User: The target is a thioesterase superfamily protein from Ilyobacter: MFISKYQVRISDINYGGHMGNERALVAFQQARIEWLKTIGLSEISIGEDKGLIQRRANVEYLREISLGDILNIKIYPVEIRGSYFVLSHEVTNQEGVKVLTGNVTLGSFDYSDKKLAKIPNTLKKILEKEKSQNDRV

The starting design is a 79-residue minibinder: QDDPNDVDINVIIVRNDDGSYTFYLSFIQRGEEVGELTITVRDAEEARRTLDRIERNADEIASYFGPVGRARLYVYFYN

Predicted starting complex, target first:
Amino acid sequence: MFISKYQVRISDINYGGHMGNERALVAFQQARIEWLKTIGLSEISIGEDKGLIQRRANVEYLREISLGDILNIKIYPVEIRGSYFVLSHEVTNQEGVKVLTGNVTLGSFDYSDKKLAKIPNTLKKILEKEKSQNDRV
Amino acid sequence: QDDPNDVDINVIIVRNDDGSYTFYLSFIQRGEEVGELTITVRDAEEARRTLDRIERNADEIASYFGPVGRARLYVYFYN
């Protein structure tokens, strides 16, 4: 489990003064980049000359999100397969209210072959450990 | 000139029984689906603002799923 803080900025805001609904993907990606950094990886380098690509996302806005809100983004793996995994996102505001949820499906991508490939073993072991810890809770 | 990274974005908008709206976006590149996005918003006003943002930012939204040449948007409404 990883938790990231994201401050809602003016670039996130729609005409009504609330976070644009497509901007959840930016917040999720920022949290993922921060998590990968803690394990020595990046989106473009997850080992074995592989990177991550996004294949699917689901986003549900539960409450309006306003300029200056501080979002706490909890991420954890919920599905792990040979060439892809799914991260779940639970987002609370500075008052602890759940405001946003979503899942992102991330594929392991071979830059040389330009296609999906097996998740590098180092990352897969980390994902399996994280998922096992969450399933026990 | 056609770019192999050009993306067609199909947007299906559904009004749910509880008054919320769900946007189903599929991203098509060279005739194949390369990405999917589902956005659920609470009401019609948020849905209208969401559609406006998607229309204005189609290239940026498509780029979350890979390299993008041009994004072309196709919107469908279901009741």

Where does it sit on the target?

Reply: The binder's third strand pairs with a target strand, making backbone hydrogen bonds to target Arg55, Ala57, Val59 and Tyr61. Its two helices meet a neighboring target patch that includes Asn21, Glu22, Arg23, Leu25 and Val26. All structures and binding effects here are computed predictions, not measurements.

User: Does the binder mutant Glu36Thr+Phe65Ile weaken or strengthen the association?

Reply: It is predicted to weaken it greatly. In the starting binder, Glu36 forms a salt bridge with target Arg56, and Phe65 rests against target Gln54, Arg55 and Arg56. The mutant cannot be placed reliably on the target, and the two substitutions' effects cannot be separated.

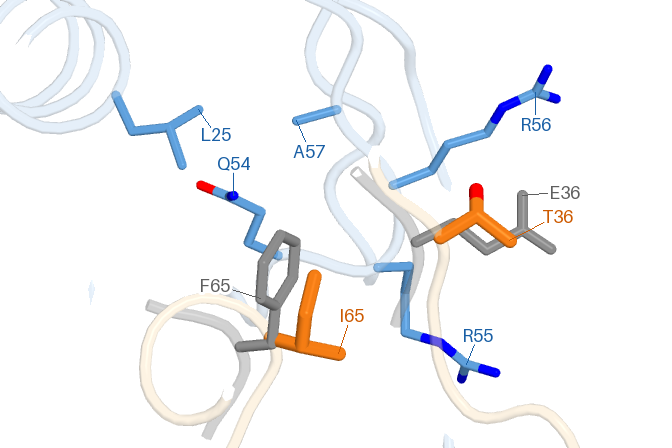
Glu36Thr+Phe65Ile near target Gln54, Arg55 and Arg56, with old side chains gray, new ones orange and target residues blue. Only one of the repeated predictions is pictured each time, with dashes for its possible hydrogen bonds; the text counts only contacts that most of the models share.

User: Does Ile61Val raise, lower or preserve binding?

Reply: It preserves predicted binding. Binder Ile61, in the second helix, touches target Glu22, while valine, one carbon smaller, has no consistent contact. That touch seems dispensable, but the starting design remains the running best.

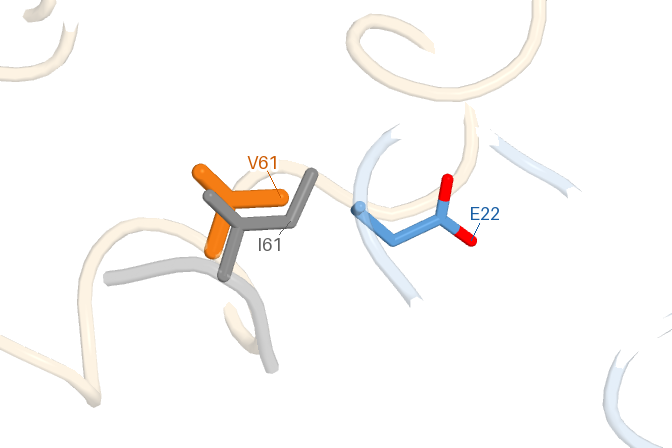
Ile61Val beside target Glu22.

User: Can I order Gly35Gln without worrying about losing binding?

Reply: No, binding is expected to drop sharply. Binder Gly35 lies in the pairing strand and only grazes target Arg55. With glutamine, no dependable bound arrangement emerges. There may be little room for a side chain, or the strand may need a backbone shape that glycine adopts easily.

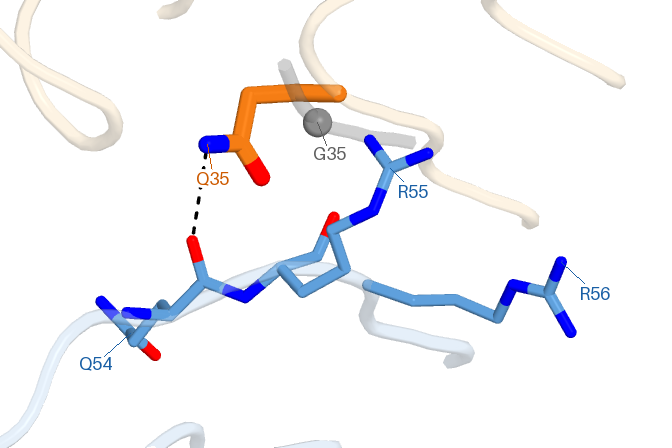
Gly35Gln with target Gln54, Arg55 and Arg56.

User: Does Glu36Met weaken or strengthen the association?

Reply: Neither, according to the prediction. Methionine gives up the salt bridge to target Arg56 but still lies against that residue, and the backbone bonds to target Arg55 and Ala57 persist. Strand pairing and packing appear to matter more here than charge. The substitution is not carried forward.

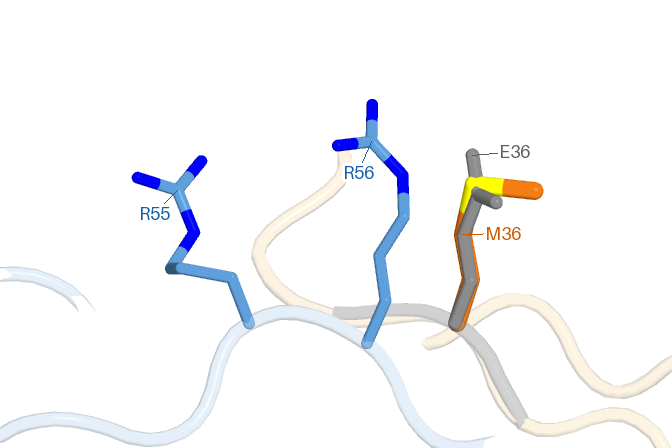
Glu36Met next to target Arg55 and Arg56.

User: Tell me whether Leu37Tyr+Thr40Ile+Ile61His raises, lowers or preserves binding.

Reply: It lowers predicted binding severely. Originally, binder Leu37 nestles against target Leu25 and Ala57, binder Thr40 pairs with target Val59 and Tyr61, and binder Ile61 meets target Glu22. The mutant has no trustworthy placement. Tyrosine might overcrowd the leucine's hydrophobic spot, though any of the three substitutions could be responsible.

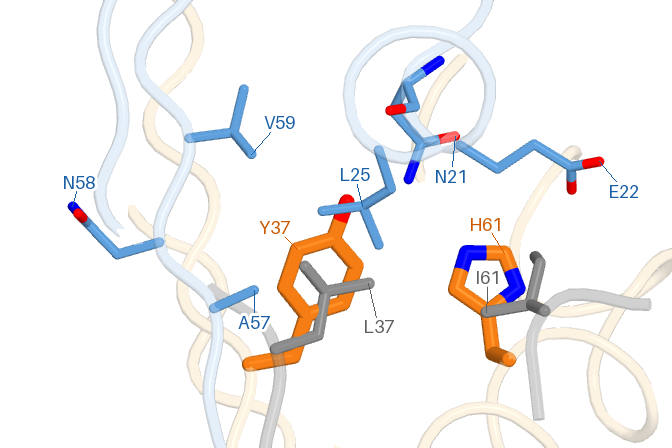
Leu37Tyr and Ile61His with target Glu22, Leu25 and Ala57.

User: Is Thr38Tyr+Thr50Leu+Arg53Lys safe to order without losing binding?

Reply: No, a large loss is predicted. Binder Thr38 and Thr50 hydrogen-bond to target Asn58 and Asn21 respectively, and binder Arg53 forms a salt bridge with target Glu22. The mutant yields no convincing complex. Replacing small polar residues with bulkier ones may spoil the fit, but no single cause is isolated.

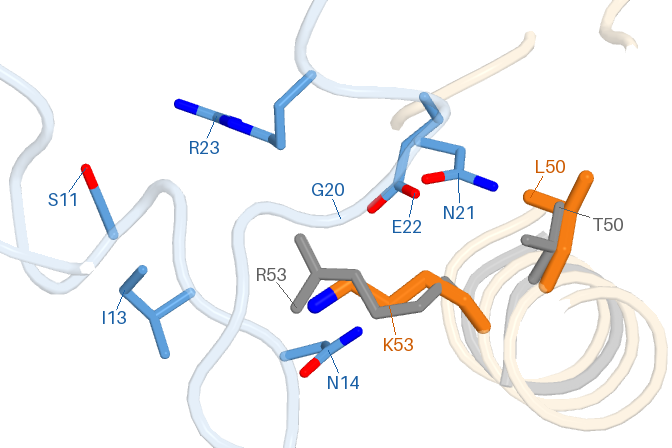
Arg53Lys and Thr50Leu near target Asn14, Asn21 and Glu22.

User: Is the association weaker or stronger with Asp52Ala+Phe65Ser?

Reply: Much weaker in the prediction, with no reliable docking. Binder Asp52 only brushes target Tyr15, whereas binder Phe65 covers target Gln54 through Arg56. Both mutants that remove this ring fare badly, which suggests it matters, although each carries a second substitution.

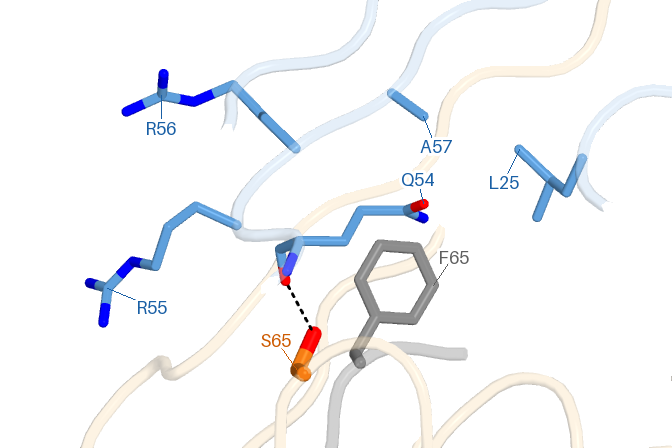
Phe65Ser with target Gln54, Arg55 and Arg56.

User: Does Arg72Thr raise, lower or preserve binding?

Reply: It should preserve it, by the prediction. Binder position 72 is on the fourth strand, where neither arginine nor threonine keeps contact with the target. The starting design is still the running best.

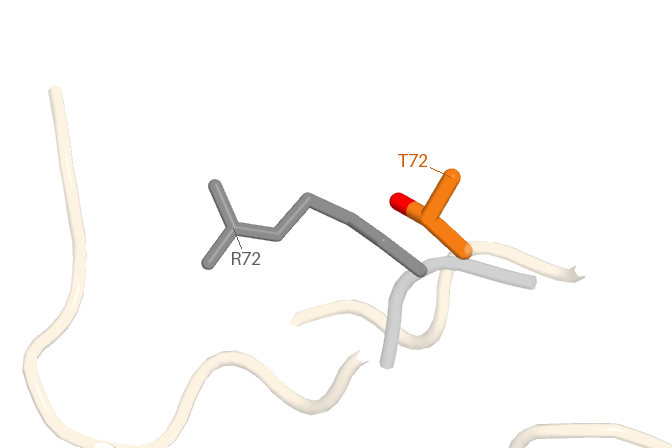
Arg72Thr, with no target residue near enough to draw.

User: Can I order Gly35Asn and keep binding?

Reply: No, predicted binding falls steeply. The light touch between binder Gly35 and target Arg55 gives way to a complex that cannot be modelled with confidence. Asparagine is shorter than glutamine yet also fares badly, supporting a need for glycine's small size or backbone freedom.

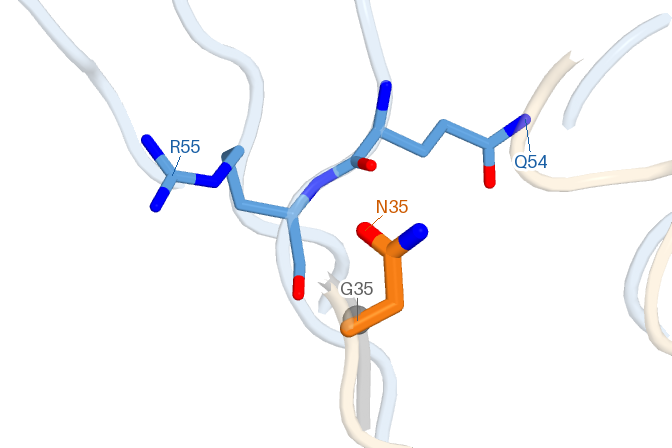
Gly35Asn beside target Gln54 and Arg55.

User: Does Arg53Asp weaken or strengthen the association?

Reply: It strengthens the predicted association and becomes the running best. Binder Arg53, in the first helix, lies against target Asn14 and forms a salt bridge with target Glu22. Aspartate instead hydrogen-bonds to target Asn14 and the backbone of target Asn21, while binder Asn57 gains a hydrogen bond to target Glu22. These bonds apparently outweigh losing the bridge and bringing two negative charges together.

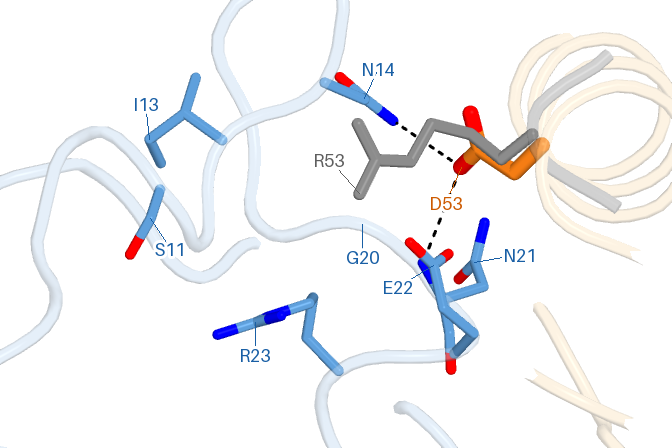
Arg53Asp among target Asn14, Asn21 and Glu22.

User: On that background, does Ile39Tyr raise, lower or preserve binding?

Reply: It lowers computed binding. Binder Ile39, in the pairing strand, touches target Tyr61. Tyrosine also reaches target Val59 and Asn21, bonding to the latter's backbone. However, binder Arg42 loses its salt bridge with target Glu64, and binder Tyr64 trades packing on target Val26 for Gln54. The larger ring may shift the binder at a net cost.

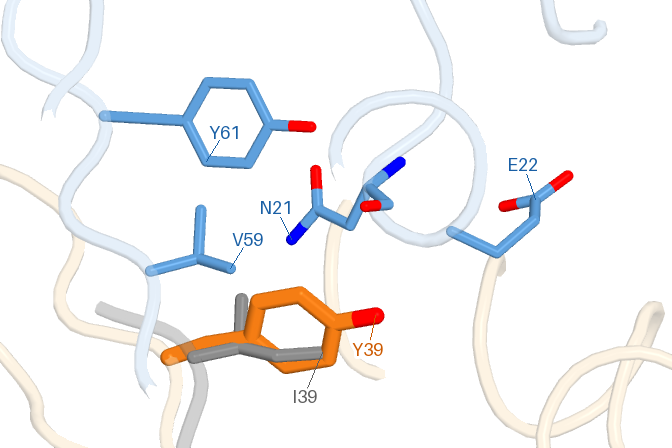
Ile39Tyr with target Asn21, Val59 and Tyr61.

User: Could I order Tyr64His without risking binding?

Reply: Yes, binding is expected to improve, and it joins Arg53Asp in the running best. Binder Tyr64, in the second helix, sits against target Leu25 and Val26 and makes a backbone hydrogen bond to target Gln54. The smaller histidine keeps the packing without that bond, so the contacts do not explain the gain.

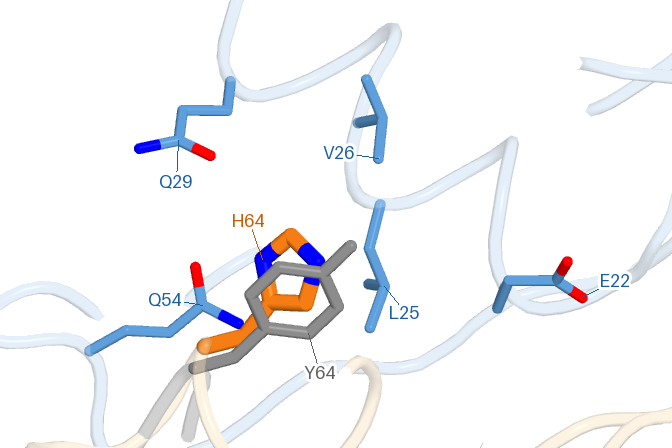
Tyr64His near target Leu25, Val26 and Gln54.

User: Does Arg49Glu+Tyr78Lys weaken or strengthen the association?

Reply: It strengthens the modelled association, and both substitutions are carried forward. Binder Arg49, in the first helix, only skims target Asn14, Gly16, His18 and Glu64, whereas glutamate, a good acceptor, hydrogen-bonds to target His18. Binder position 78 has no lasting target contact before or after. The new bond is a plausible cause, but it is not tested alone.

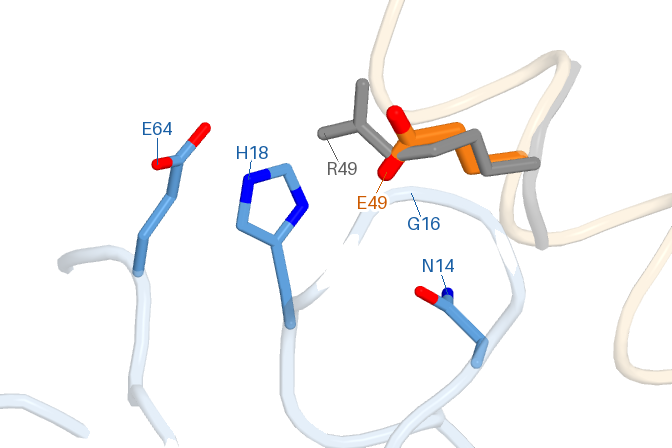
Arg49Glu with target Asn14, Gly16, His18 and Glu64.

User: Does Glu46Asp+Ala58Pro+Glu60Arg raise, lower or preserve binding?

Reply: It raises predicted binding, so all three enter the running best. Shortening binder Glu46 removes a close approach to the like-charged target Glu64. Binder position 60 switches salt-bridge partners from target Arg23 to Glu22, now sitting near the like charge of Arg23. Binder position 58 makes no stable contact either way.

Elsewhere, binder Glu49 and Asp53 settle against target Gly16 and Asn21, and binder His64 gains a backbone bond to target Gln54, while hydrogen bonds to target Asn14 and Asn58 and one contact with Tyr61 disappear. Better charge matching may help, but the credit belongs to the set.

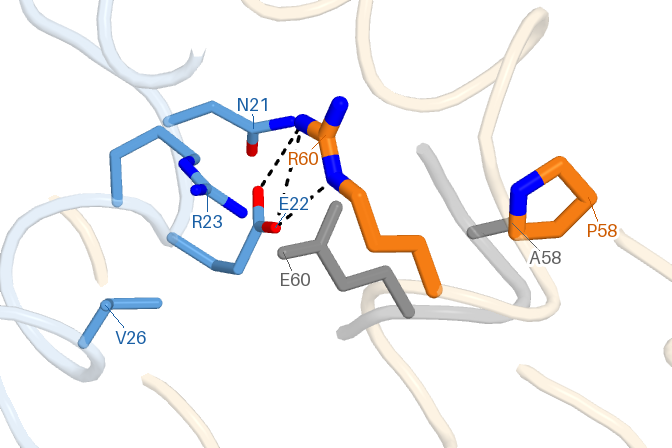
Glu60Arg and Ala58Pro near target Glu22 and Arg23.

User: Can I order His64Phe without worrying about losing binding?

Reply: No, binding is predicted to drop, so histidine stays. Phenylalanine keeps contact with target Leu25 and adds Val26, but loses the backbone bond to target Gln54. Hydrogen bonds also rearrange around target Asn21, and binder Glu49 leaves target Gly16. Since histidine outperforms both tyrosine and phenylalanine, a smaller polar ring may suit this spot.

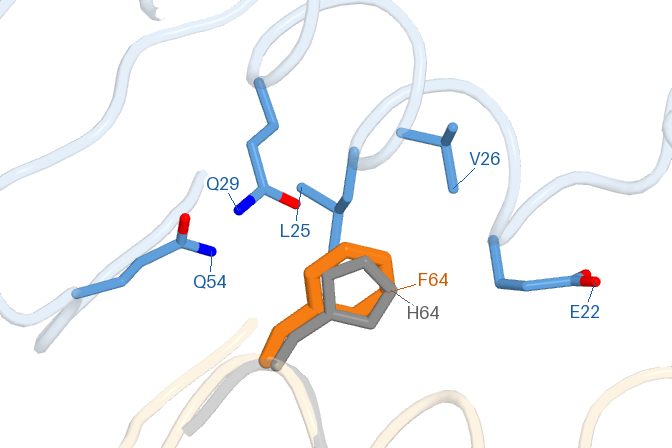
His64Phe beside target Leu25, Val26 and Gln54.

User: Does Thr50Asn weaken or strengthen the association?

Reply: It does neither in the prediction and is not kept. Binder Thr50 rests on target Asn21. Asparagine retains that contact and adds a hydrogen bond to the same residue's backbone, perhaps only repaying the cost of taking its amide out of water.

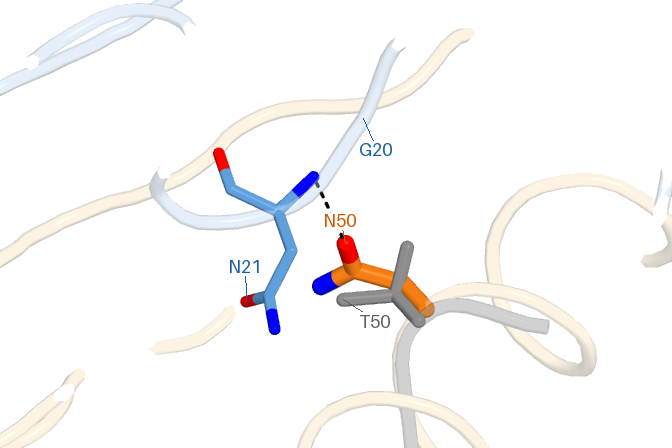
Thr50Asn with target Gly20 and Asn21.

User: Does Ile12Thr raise, lower or preserve binding?

Reply: It preserves computed binding, leaving the running best unchanged. Binder position 12 is on the first strand, and neither the hydrophobic isoleucine nor the polar threonine engages the target consistently.

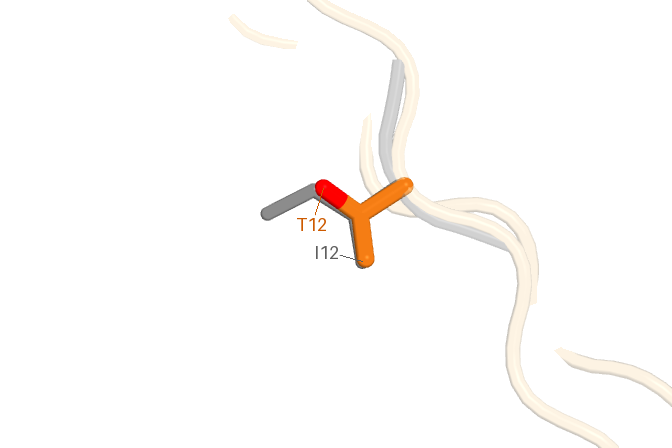
Ile12Thr, with no target residue close enough to show.

User: Which design is best overall, and what does this target want?

Reply: The best carries Glu46Asp+Arg49Glu+Arg53Asp+Ala58Pro+Glu60Arg+Tyr64His+Tyr78Lys and is predicted to bind far better than the start.

Its sequence is: QDDPNDVDINVIIVRNDDGSYTFYLSFIQRGEEVGELTITVRDAEDARETLDDIERNPDRIASHFGPVGRARLYVYFKN

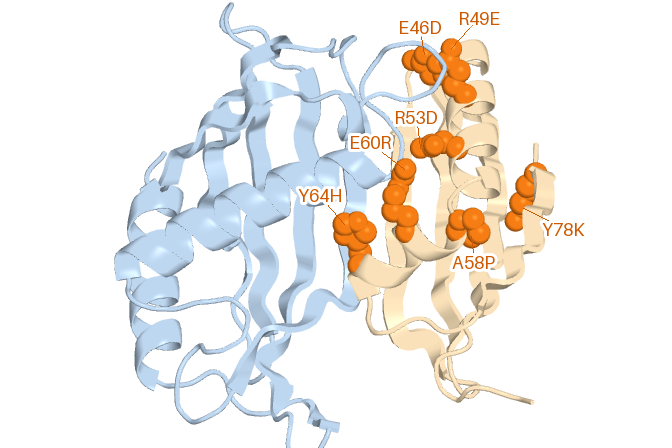
The final complex, with the target pale blue, the binder pale orange and side chains that differ from the start as orange spheres.

The predictions favor a binder strand whose positions 36, 38 and 40 pair with the target backbone from Arg55 to Tyr61. Glutamate or methionine serves at 36, and glycine is preferred at 35. Aliphatic side chains supply packing, with binder Leu37 against target Leu25 and Ala57, and binder Ile39 against target Asn21 and Tyr61.

On the helices, they favor hydrogen-bond acceptors, with binder Glu49 facing target His18 and binder Asp53 facing target Asn21, beside threonine or asparagine at 50. Binder His64 suits target Leu25 and Gln54. Binder Arg60 near target Glu22 and binder Phe65 over the target strand also look useful, though evidence for these two and Glu49 comes only from combined substitutions.

They disfavor amide side chains at binder position 35, tyrosine at 39 and the larger aromatic rings at 64. An added contact does not guarantee better predicted binding, so judge each substitution by the whole interface.